# Mutating a nanobody against a Bosea BON domain-containing protein

The target was a BON domain-containing protein from an unclassified Bosea.

Target sequence: MLTDSEIRKNVTDELAWAPEVAAAEIGVIVHNGVVTLLGHVRSFWEKDAATRATRGVRGVRGVAEELEVALSNDAQLSDETIAARAMFCLASDVSIPNDLVKVTVEKGVVTLTGVLCWHYQREEAEFAVSKIAGLTGLVNQITLKPRKLPYDVAASVTQAFTRGGLNQLDRITIKVHASEIRLGGYVHTPHEREIAEMATWSVPGVTKVENAIGVY

The binder was a nanobody (VHH) of 124 residues.

Starting sequence: QVQLQESGGGLVQTGGSLRLSCKASGRSIGGYTVAWSRQAPGKQREFVASILAFGVGAYYSGSVKGRFTVSRDNAKETVYLQMNDLKPEDSAVYYCAAKFGYYGARYLEAYDYWGRGTQVTVSS

Predicted starting complex, target first:
Amino acid sequence: MLTDSEIRKNVTDELAWAPEVAAAEIGVIVHNGVVTLLGHVRSFWEKDAATRATRGVRGVRGVAEELEVALSNDAQLSDETIAARAMFCLASDVSIPNDLVKVTVEKGVVTLTGVLCWHYQREEAEFAVSKIAGLTGLVNQITLKPRKLPYDVAASVTQAFTRGGLNQLDRITIKVHASEIRLGGYVHTPHEREIAEMATWSVPGVTKVENAIGVY
Amino acid sequence: QVQLQESGGGLVQTGGSLRLSCKASGRSIGGYTVAWSRQAPGKQREFVASILAFGVGAYYSGSVKGRFTVSRDNAKETVYLQMNDLKPEDSAVYYCAAKFGYYGARYLEAYDYWGRGTQVTVSS
């Protein structure tokens, strides 16, 4: 079992190794497996990269992101320019109909709204926009359209676990409440935890996944 | 570690068809998004198609949409690219690539594991 001190060291090492991240500007605090990242990053992309890198570290239960984006003068764009680029990026995505995602921009913060059928579409919309230079923040408020669930949701999730290569069935718990799924229990690696979450999202009709799986 | 091996390339006449295979080893690829890219001599590598983790969707570049189909067989740990109505412009070395998760499926820079490539040549 990893201590908070061990988790902090591992997170710090992971950030230092990440090529997109200037780790010297980022503070790391760990309490009960919850990592708080604070300080400044040079772009929204760096903020996103730091958060993803941290979430993948063994023992991390959650990430509280407190990073501020401090753009250089050369990187600053008007809200109008950001909005135009966001609309262009979204229109270029053949998997997301143009009319379903709306963009608002205020002081470099992009807000995405709309209703999509699949979680992966919501993630792809966020990713397409996240690479725009000049962003200071990104808020994804896209919701998922209610859809018919399988008769046995827990069985469908378990079958998806197998497709994702999870061979150790018995230590993961699945609680179903309508279209919302809560995962618990534990796995051996952060990779397995991520597989479980993604597999759950692949089940038609799931609108929320709470991943409370521990990594031990 | 995921290792990828392409096969199925070759010489084909304009209008013909080929099916490329990308066999994965090392890890189960069910949770991985797999893309096909191609690079012709003197040109930049370009995105061709991808099939998302768990098979929930697929993306195609505009130049191949309607002619190419990507599919996966998780039991064989293999992703296929069916290429129909081939044109001389499709001649290139085709590479498969894999990344964990859905994120960035159309962006080749997001892919971590790459195959060695297979040559496709379409004659007039």

Residues are numbered sequentially along each chain, without an antibody numbering scheme. All structures and binding effects here were computed rather than measured.

The site included two helical patches of the target, one bearing Y120, E124 and F127, the other running from H191 to S202. Beside them lay the target's G164 and its loop from S92 to S95. Of the nanobody's binding loops, CDR1 sat near target H191, while CDR2 and CDR3 each reached across both patches.

## F54N

Binder F54, in CDR2, rested against target G164, M198, A199 and S202. Where F54N was made, the predicted affinity slipped.

The mutant could not be placed reliably on the target, so its contacts were unknown. A small polar amide was probably a poor substitute for a ring on this largely nonpolar surface. F54 stayed.

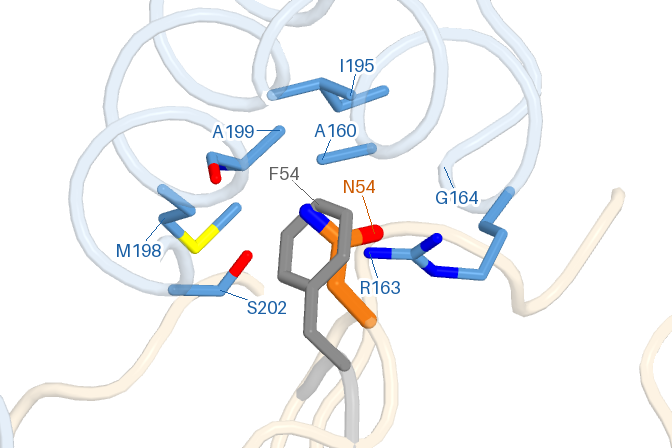
F54N, with the old side chain in gray, the new one in orange and target residues, including G164, M198, A199 and S202, in blue. Dashes in these pictures mark polar contacts in a single prediction; only those that persist from model to model count as bonds in the text.

## Y102F

In CDR3, binder Y102 lay against target Y120 and hydrogen-bonded to the backbone of target M198. The prediction flagged Y102F as a gain in affinity.

Phenylalanine gave up the hydrogen bond and nestled among target H119, Y120 and M198. A buried hydroxyl must repay the cost of shedding water, and this one may not have done so. Y102F was carried forward.

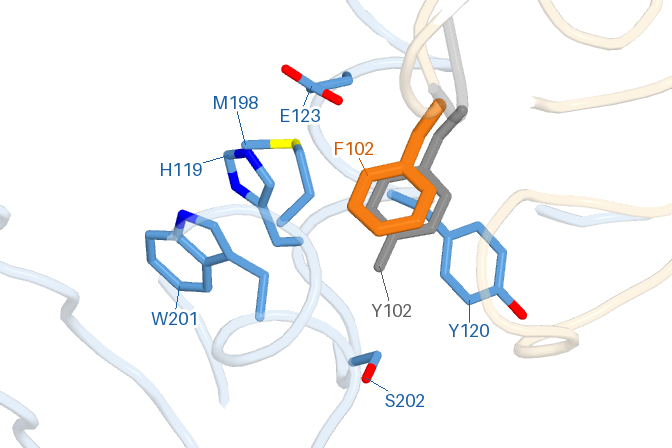
Y102F among target H119, Y120, M198 and W201.

## A110Q

Binder A110, also in CDR3, touched target F127. The modelled grip of the A110Q mutant on the target tightened.

Glutamine kept that contact and reached target W45. Elsewhere, binder Y103 gained packing and a hydrogen bond with target R52, and the backbone of binder G104 bonded to target E124. Either the longer reach or a resettling of the loop could account for the gain. A110Q was kept.

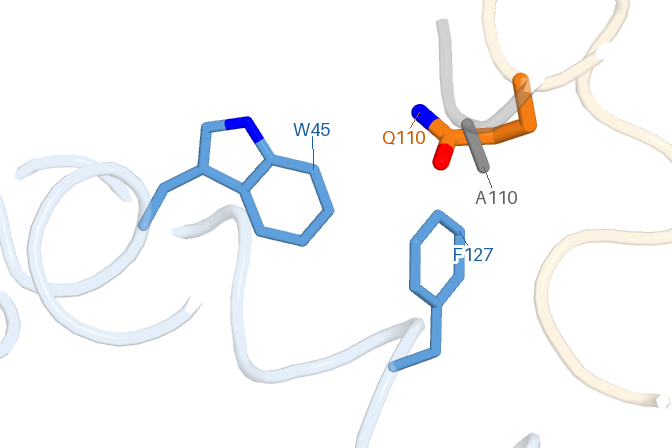
A110Q beside target W45 and F127.

## Y103A

Binder Y103 leaned from CDR3 on target R52, E123 and F127, with a hydrogen bond to R52. After Y103A, the binder was predicted to hold the target more tightly than the best design so far.

Alanine lost target R52 but still met E123 and F127. The contacts alone did not explain the gain, though the ring may have crowded the loop. A side chain can touch the target extensively without being the best fit. Y103A was adopted.

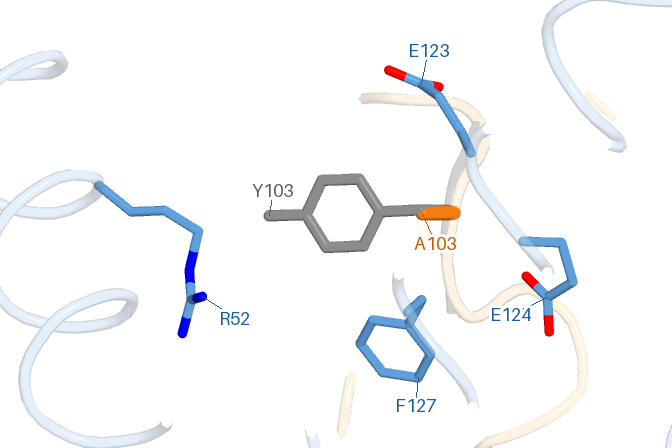
Y103A with target R52, E123, E124 and F127.

## F102A

The CDR3 ring of binder F102 sat against target H119, Y120 and M198. In predicted binding, the mutant bearing F102A fell far short of the best design so far.

Alanine reached only target Y120, and binder A103 lost target F127. A new hydrogen bond from binder Y32 to target H191 did not compensate. Together with Y102F, this suggested that the position needed nonpolar bulk to span the two helical patches. F102 stayed.

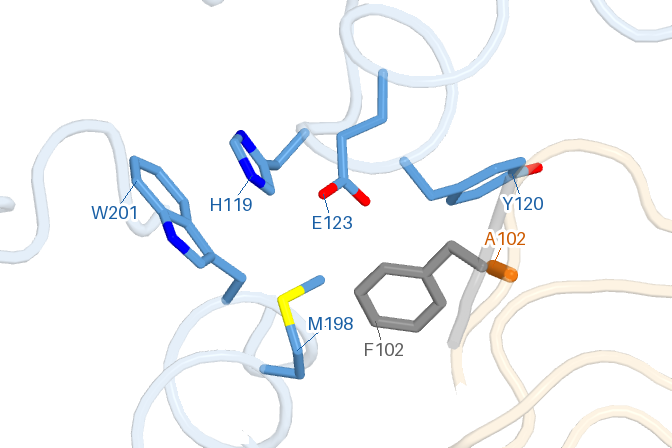
F102A among target H119, Y120, M198 and W201.

## G30Y and R106F

Binder G30, in CDR1, only grazed target R163 and G164, while binder R106, in CDR3, lay against target D93. Here G30Y and R106F together kept predicted binding steady.

The tyrosine met target R163, and the phenylalanine met target D93 and V94. Binder Y59 gained packing and a hydrogen bond with target Y120, while binder F102 lost target H119. The mutations might each have been neutral or might have cancelled out. Neither was kept.

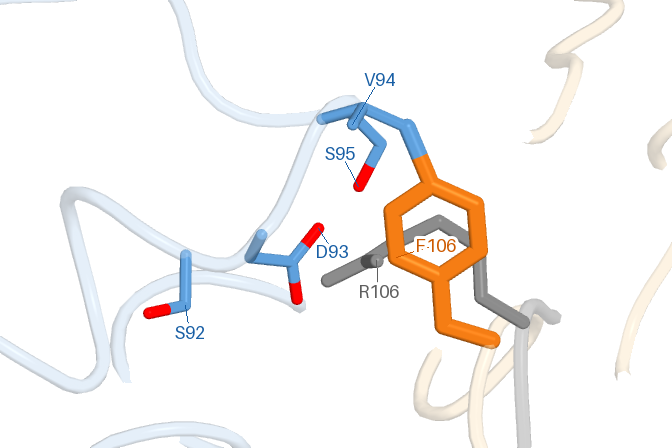
R106F beside target S92, D93, V94 and S95.

## G101R

Binder G101, in CDR3, made only glancing contact with target M198. Where G101R was made, the computed affinity was preserved.

Arginine formed a salt bridge with target E194 but also approached the positive charge of target R55. Attraction and repulsion plausibly offset each other, since a new charge feels all of its neighbours. G101 remained.

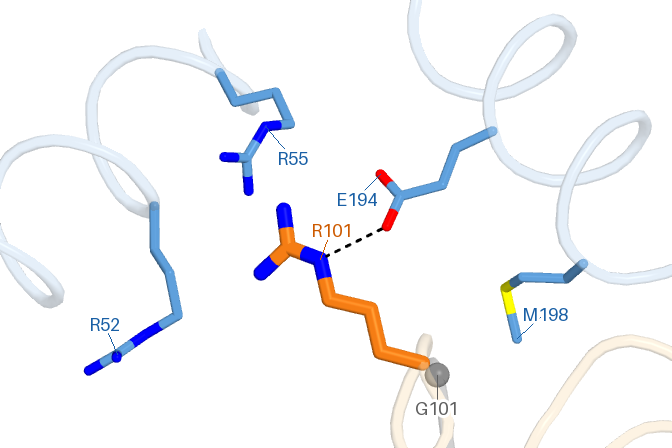
G101R near target R52, R55, E194 and M198.

## Y32H and F54G

Binder Y32, in CDR1, touched target H191, and binder F54 covered target G164, M198, A199 and S202. The combination of Y32H and F54G was flagged for a large predicted loss of affinity.

No dependable bound structure emerged. Removing the ring at position 54 was the likelier cause, given the result for F54N, but the share due to Y32H could not be separated. Both mutations were discarded.

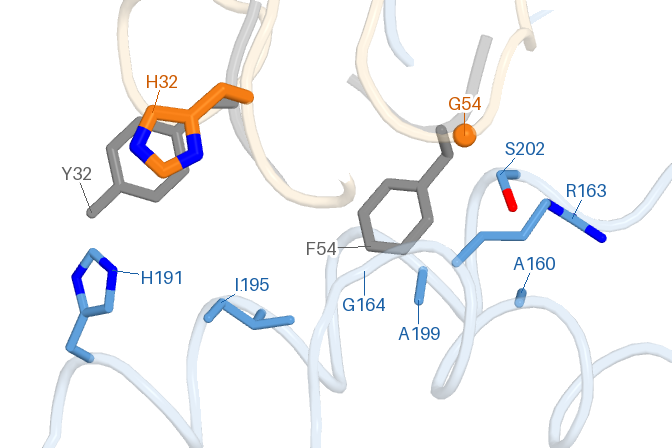
F54G and Y32H with target G164, H191, I195, A199 and S202.

## G31A and G57A

Binder G31, in CDR1, skimmed target G164, I195 and M198, and binder G57, in CDR2, scarcely reached target Y120. With G31A and G57A, the predicted grip on the target tightened.

A31 now pressed on target I195 and A57 on target Y120, although binder Y32 lost its packing against target H191. Alanine can fill a small gap and also restrict a flexible backbone, and either effect may have helped. Neither mutation was tested alone, and they were carried forward as a pair.

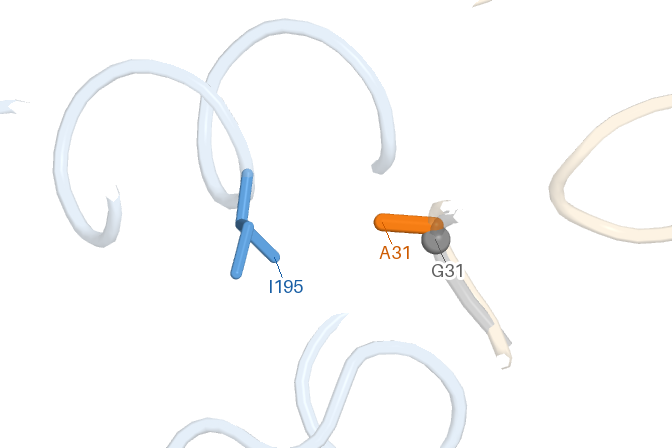
G31A next to target I195.

## Y59R

Binder Y59, in CDR2, rested on target S95. After Y59R, the binder was expected to hold on about as tightly as the best design so far.

Arginine made a salt bridge with target E124, and binder Y107 gained contact with target K131. However, binder G104 lost its backbone bond to target E124, binder R106 its salt bridge to target D93, and binder F102 its contact with target H119. The mutant apparently traded one set of interactions for another. Y59 stayed.

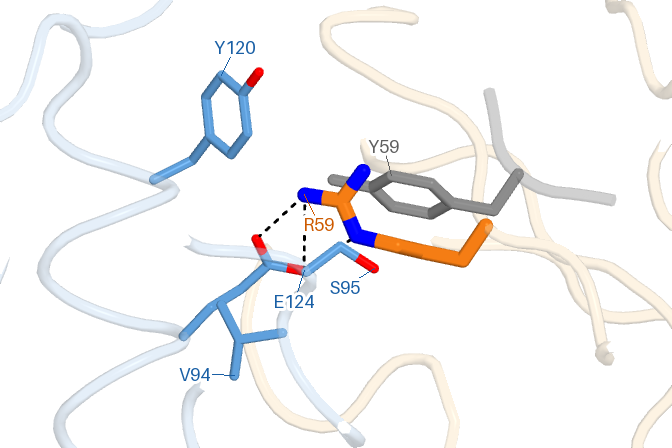
Y59R with target V94, S95, Y120 and E124.

## G104D

The backbone of binder G104, in CDR3, hydrogen-bonded to target E124. The binder bearing G104D was predicted to underperform the best design so far by a wide margin.

Aspartate put a negative charge near target D93, and the backbone bond disappeared. Binder A57, F102 and A103 lost target Y120, H119 and E123, respectively, though binder V56 picked up target W118. Repulsion, perhaps with the loss of glycine's backbone freedom, seemed to unsettle the wider interface. G104 was retained.

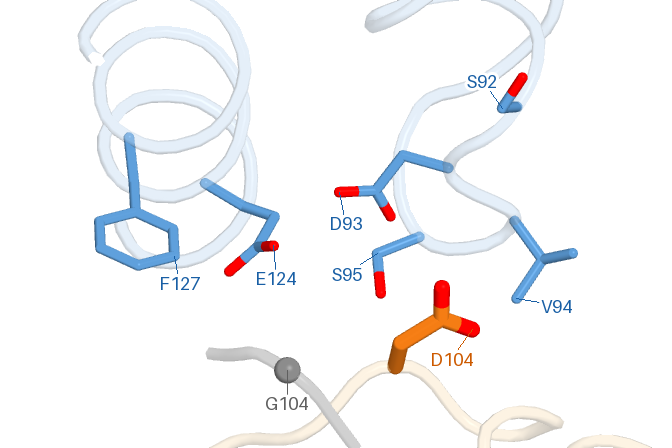
G104D near target D93, S95, E124 and F127.

## F54K

Binder F54 by now contacted target R163 as well as G164, M198, A199 and S202. Here F54K sharply lowered predicted binding.

The modelling again failed to settle on a trustworthy complex. Lysine is long, but it lacks a flat face and its charge is costly to bury. Like asparagine and glycine, it probably could not replace the ring's nonpolar packing. F54 stayed.

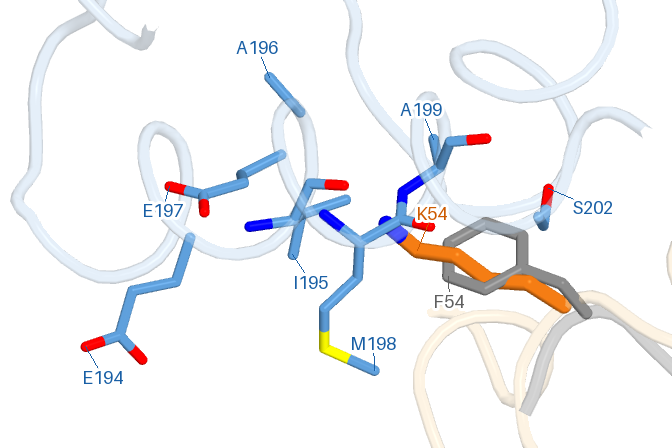
F54K laid onto the earlier design's pose, with target I195, M198, A199 and S202.

## G101N

Binder G101 still only brushed target M198. Where G101N was made, the predicted affinity held level.

Asparagine made similarly faint contact, while binder R27 gained target H191 and binder A31 gained target G164. With arginine also tolerated, this position seemed to offer room but little reward. The mutation was not kept.

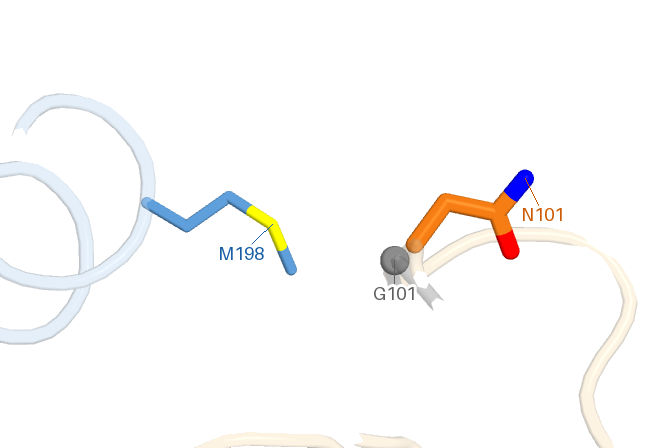
G101N beside target M198.

## V56I

Binder V56, in CDR2, lay against target Y120 and S202. The prediction flagged V56I as making little difference to affinity.

Isoleucine touched the same residues. Both side chains are branched and nonpolar, and the extra carbon apparently found nothing useful to fill. V56 remained.

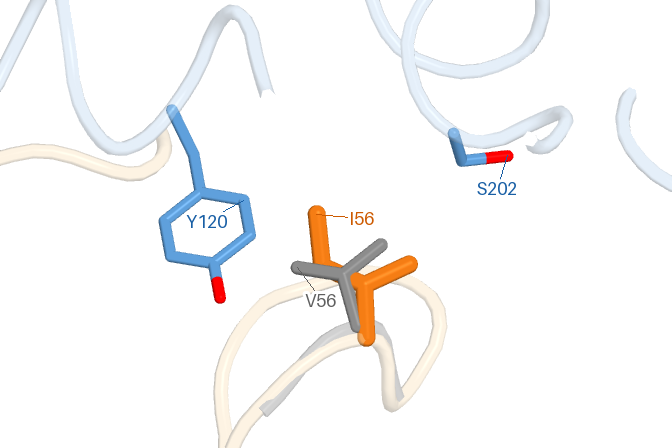
V56I with target Y120 and S202.

## F100G

Binder F100, in CDR3, spread over target H191, E194, I195 and M198. The modelled grip of the F100G mutant neither tightened nor loosened.

Glycine made no lasting contact, but CDR1 engaged further: binder R27 met target H191, binder S28 hydrogen-bonded to the backbone of target R163, and binder A31 met target G164. These gains may have compensated, or the ring may have contributed less than its footprint implied. F100 stayed.

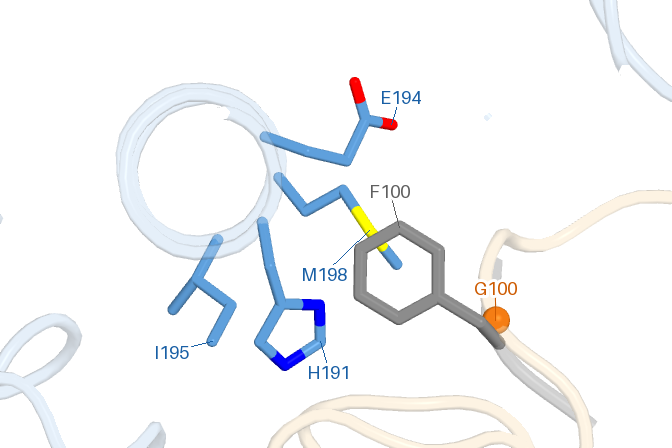
F100G with target H191, E194, I195 and M198.

## A53Y and R106S

Binder A53, in CDR2, was just within reach of target M198, while binder R106 formed a salt bridge with target D93 and touched target V94. After A53Y and R106S, the binder was predicted to hold on more loosely than the best design so far.

The tyrosine lay against target Y120 and M198, and the serine hydrogen-bonded to target D93 and S95. Binder Y59 gained contacts with target V94 and Y120, but binder F102 lost target H119 and M198. The new ring may have displaced F102, or the lost salt bridge may have mattered. Neither mutation was kept.

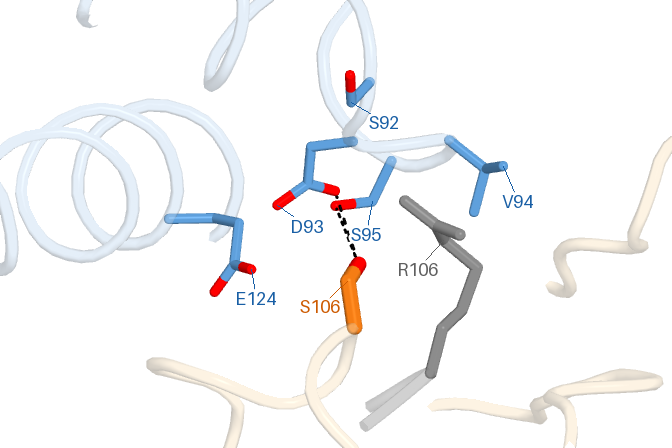
R106S near target S92, D93, V94 and S95.

## The design with G31A, G57A, Y102F, Y103A and A110Q

The best design overall carried these five mutations, and its predicted binding was far better than that of the starting nanobody. Its interface was modelled with confidence.

Final sequence: QVQLQESGGGLVQTGGSLRLSCKASGRSIGAYTVAWSRQAPGKQREFVASILAFGVAAYYSGSVKGRFTVSRDNAKETVYLQMNDLKPEDSAVYYCAAKFGFAGARYLEQYDYWGRGTQVTVSS

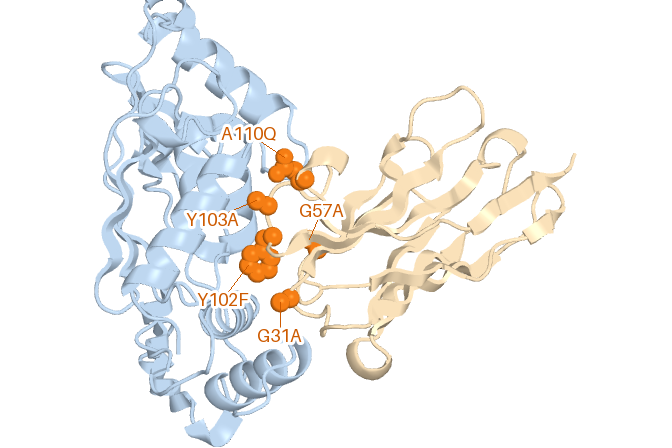
The whole final complex, with the target in pale blue, the binder in pale orange and the side chains that differ from the start as orange spheres.

## What this target wants from a binder

The predictions favored phenylalanine at two binder positions: 54, over target G164, M198, A199 and S202, and 102, between target H119, Y120 and M198. These rings appeared to carry the interface, whereas binder position 100 tolerated losing its ring, and positions 56, 59 and 101 accepted the changes tried.

Around those anchors, the predictions favored small side chains: alanine at 103 against target E123 and F127, and alanines at 31 and 57, tested only together, against target I195 and Y120. They also favored glutamine at 110 beside target F127, and glycine at 104 with its backbone bonded to target E124.

The changes to avoid were a polar or charged replacement at binder position 54, loss of the ring at 102, and an acidic side chain at 104 near target D93. New salt bridges from positions 59 and 101 brought no predicted gain, so a close nonpolar fit looked more promising than added charge.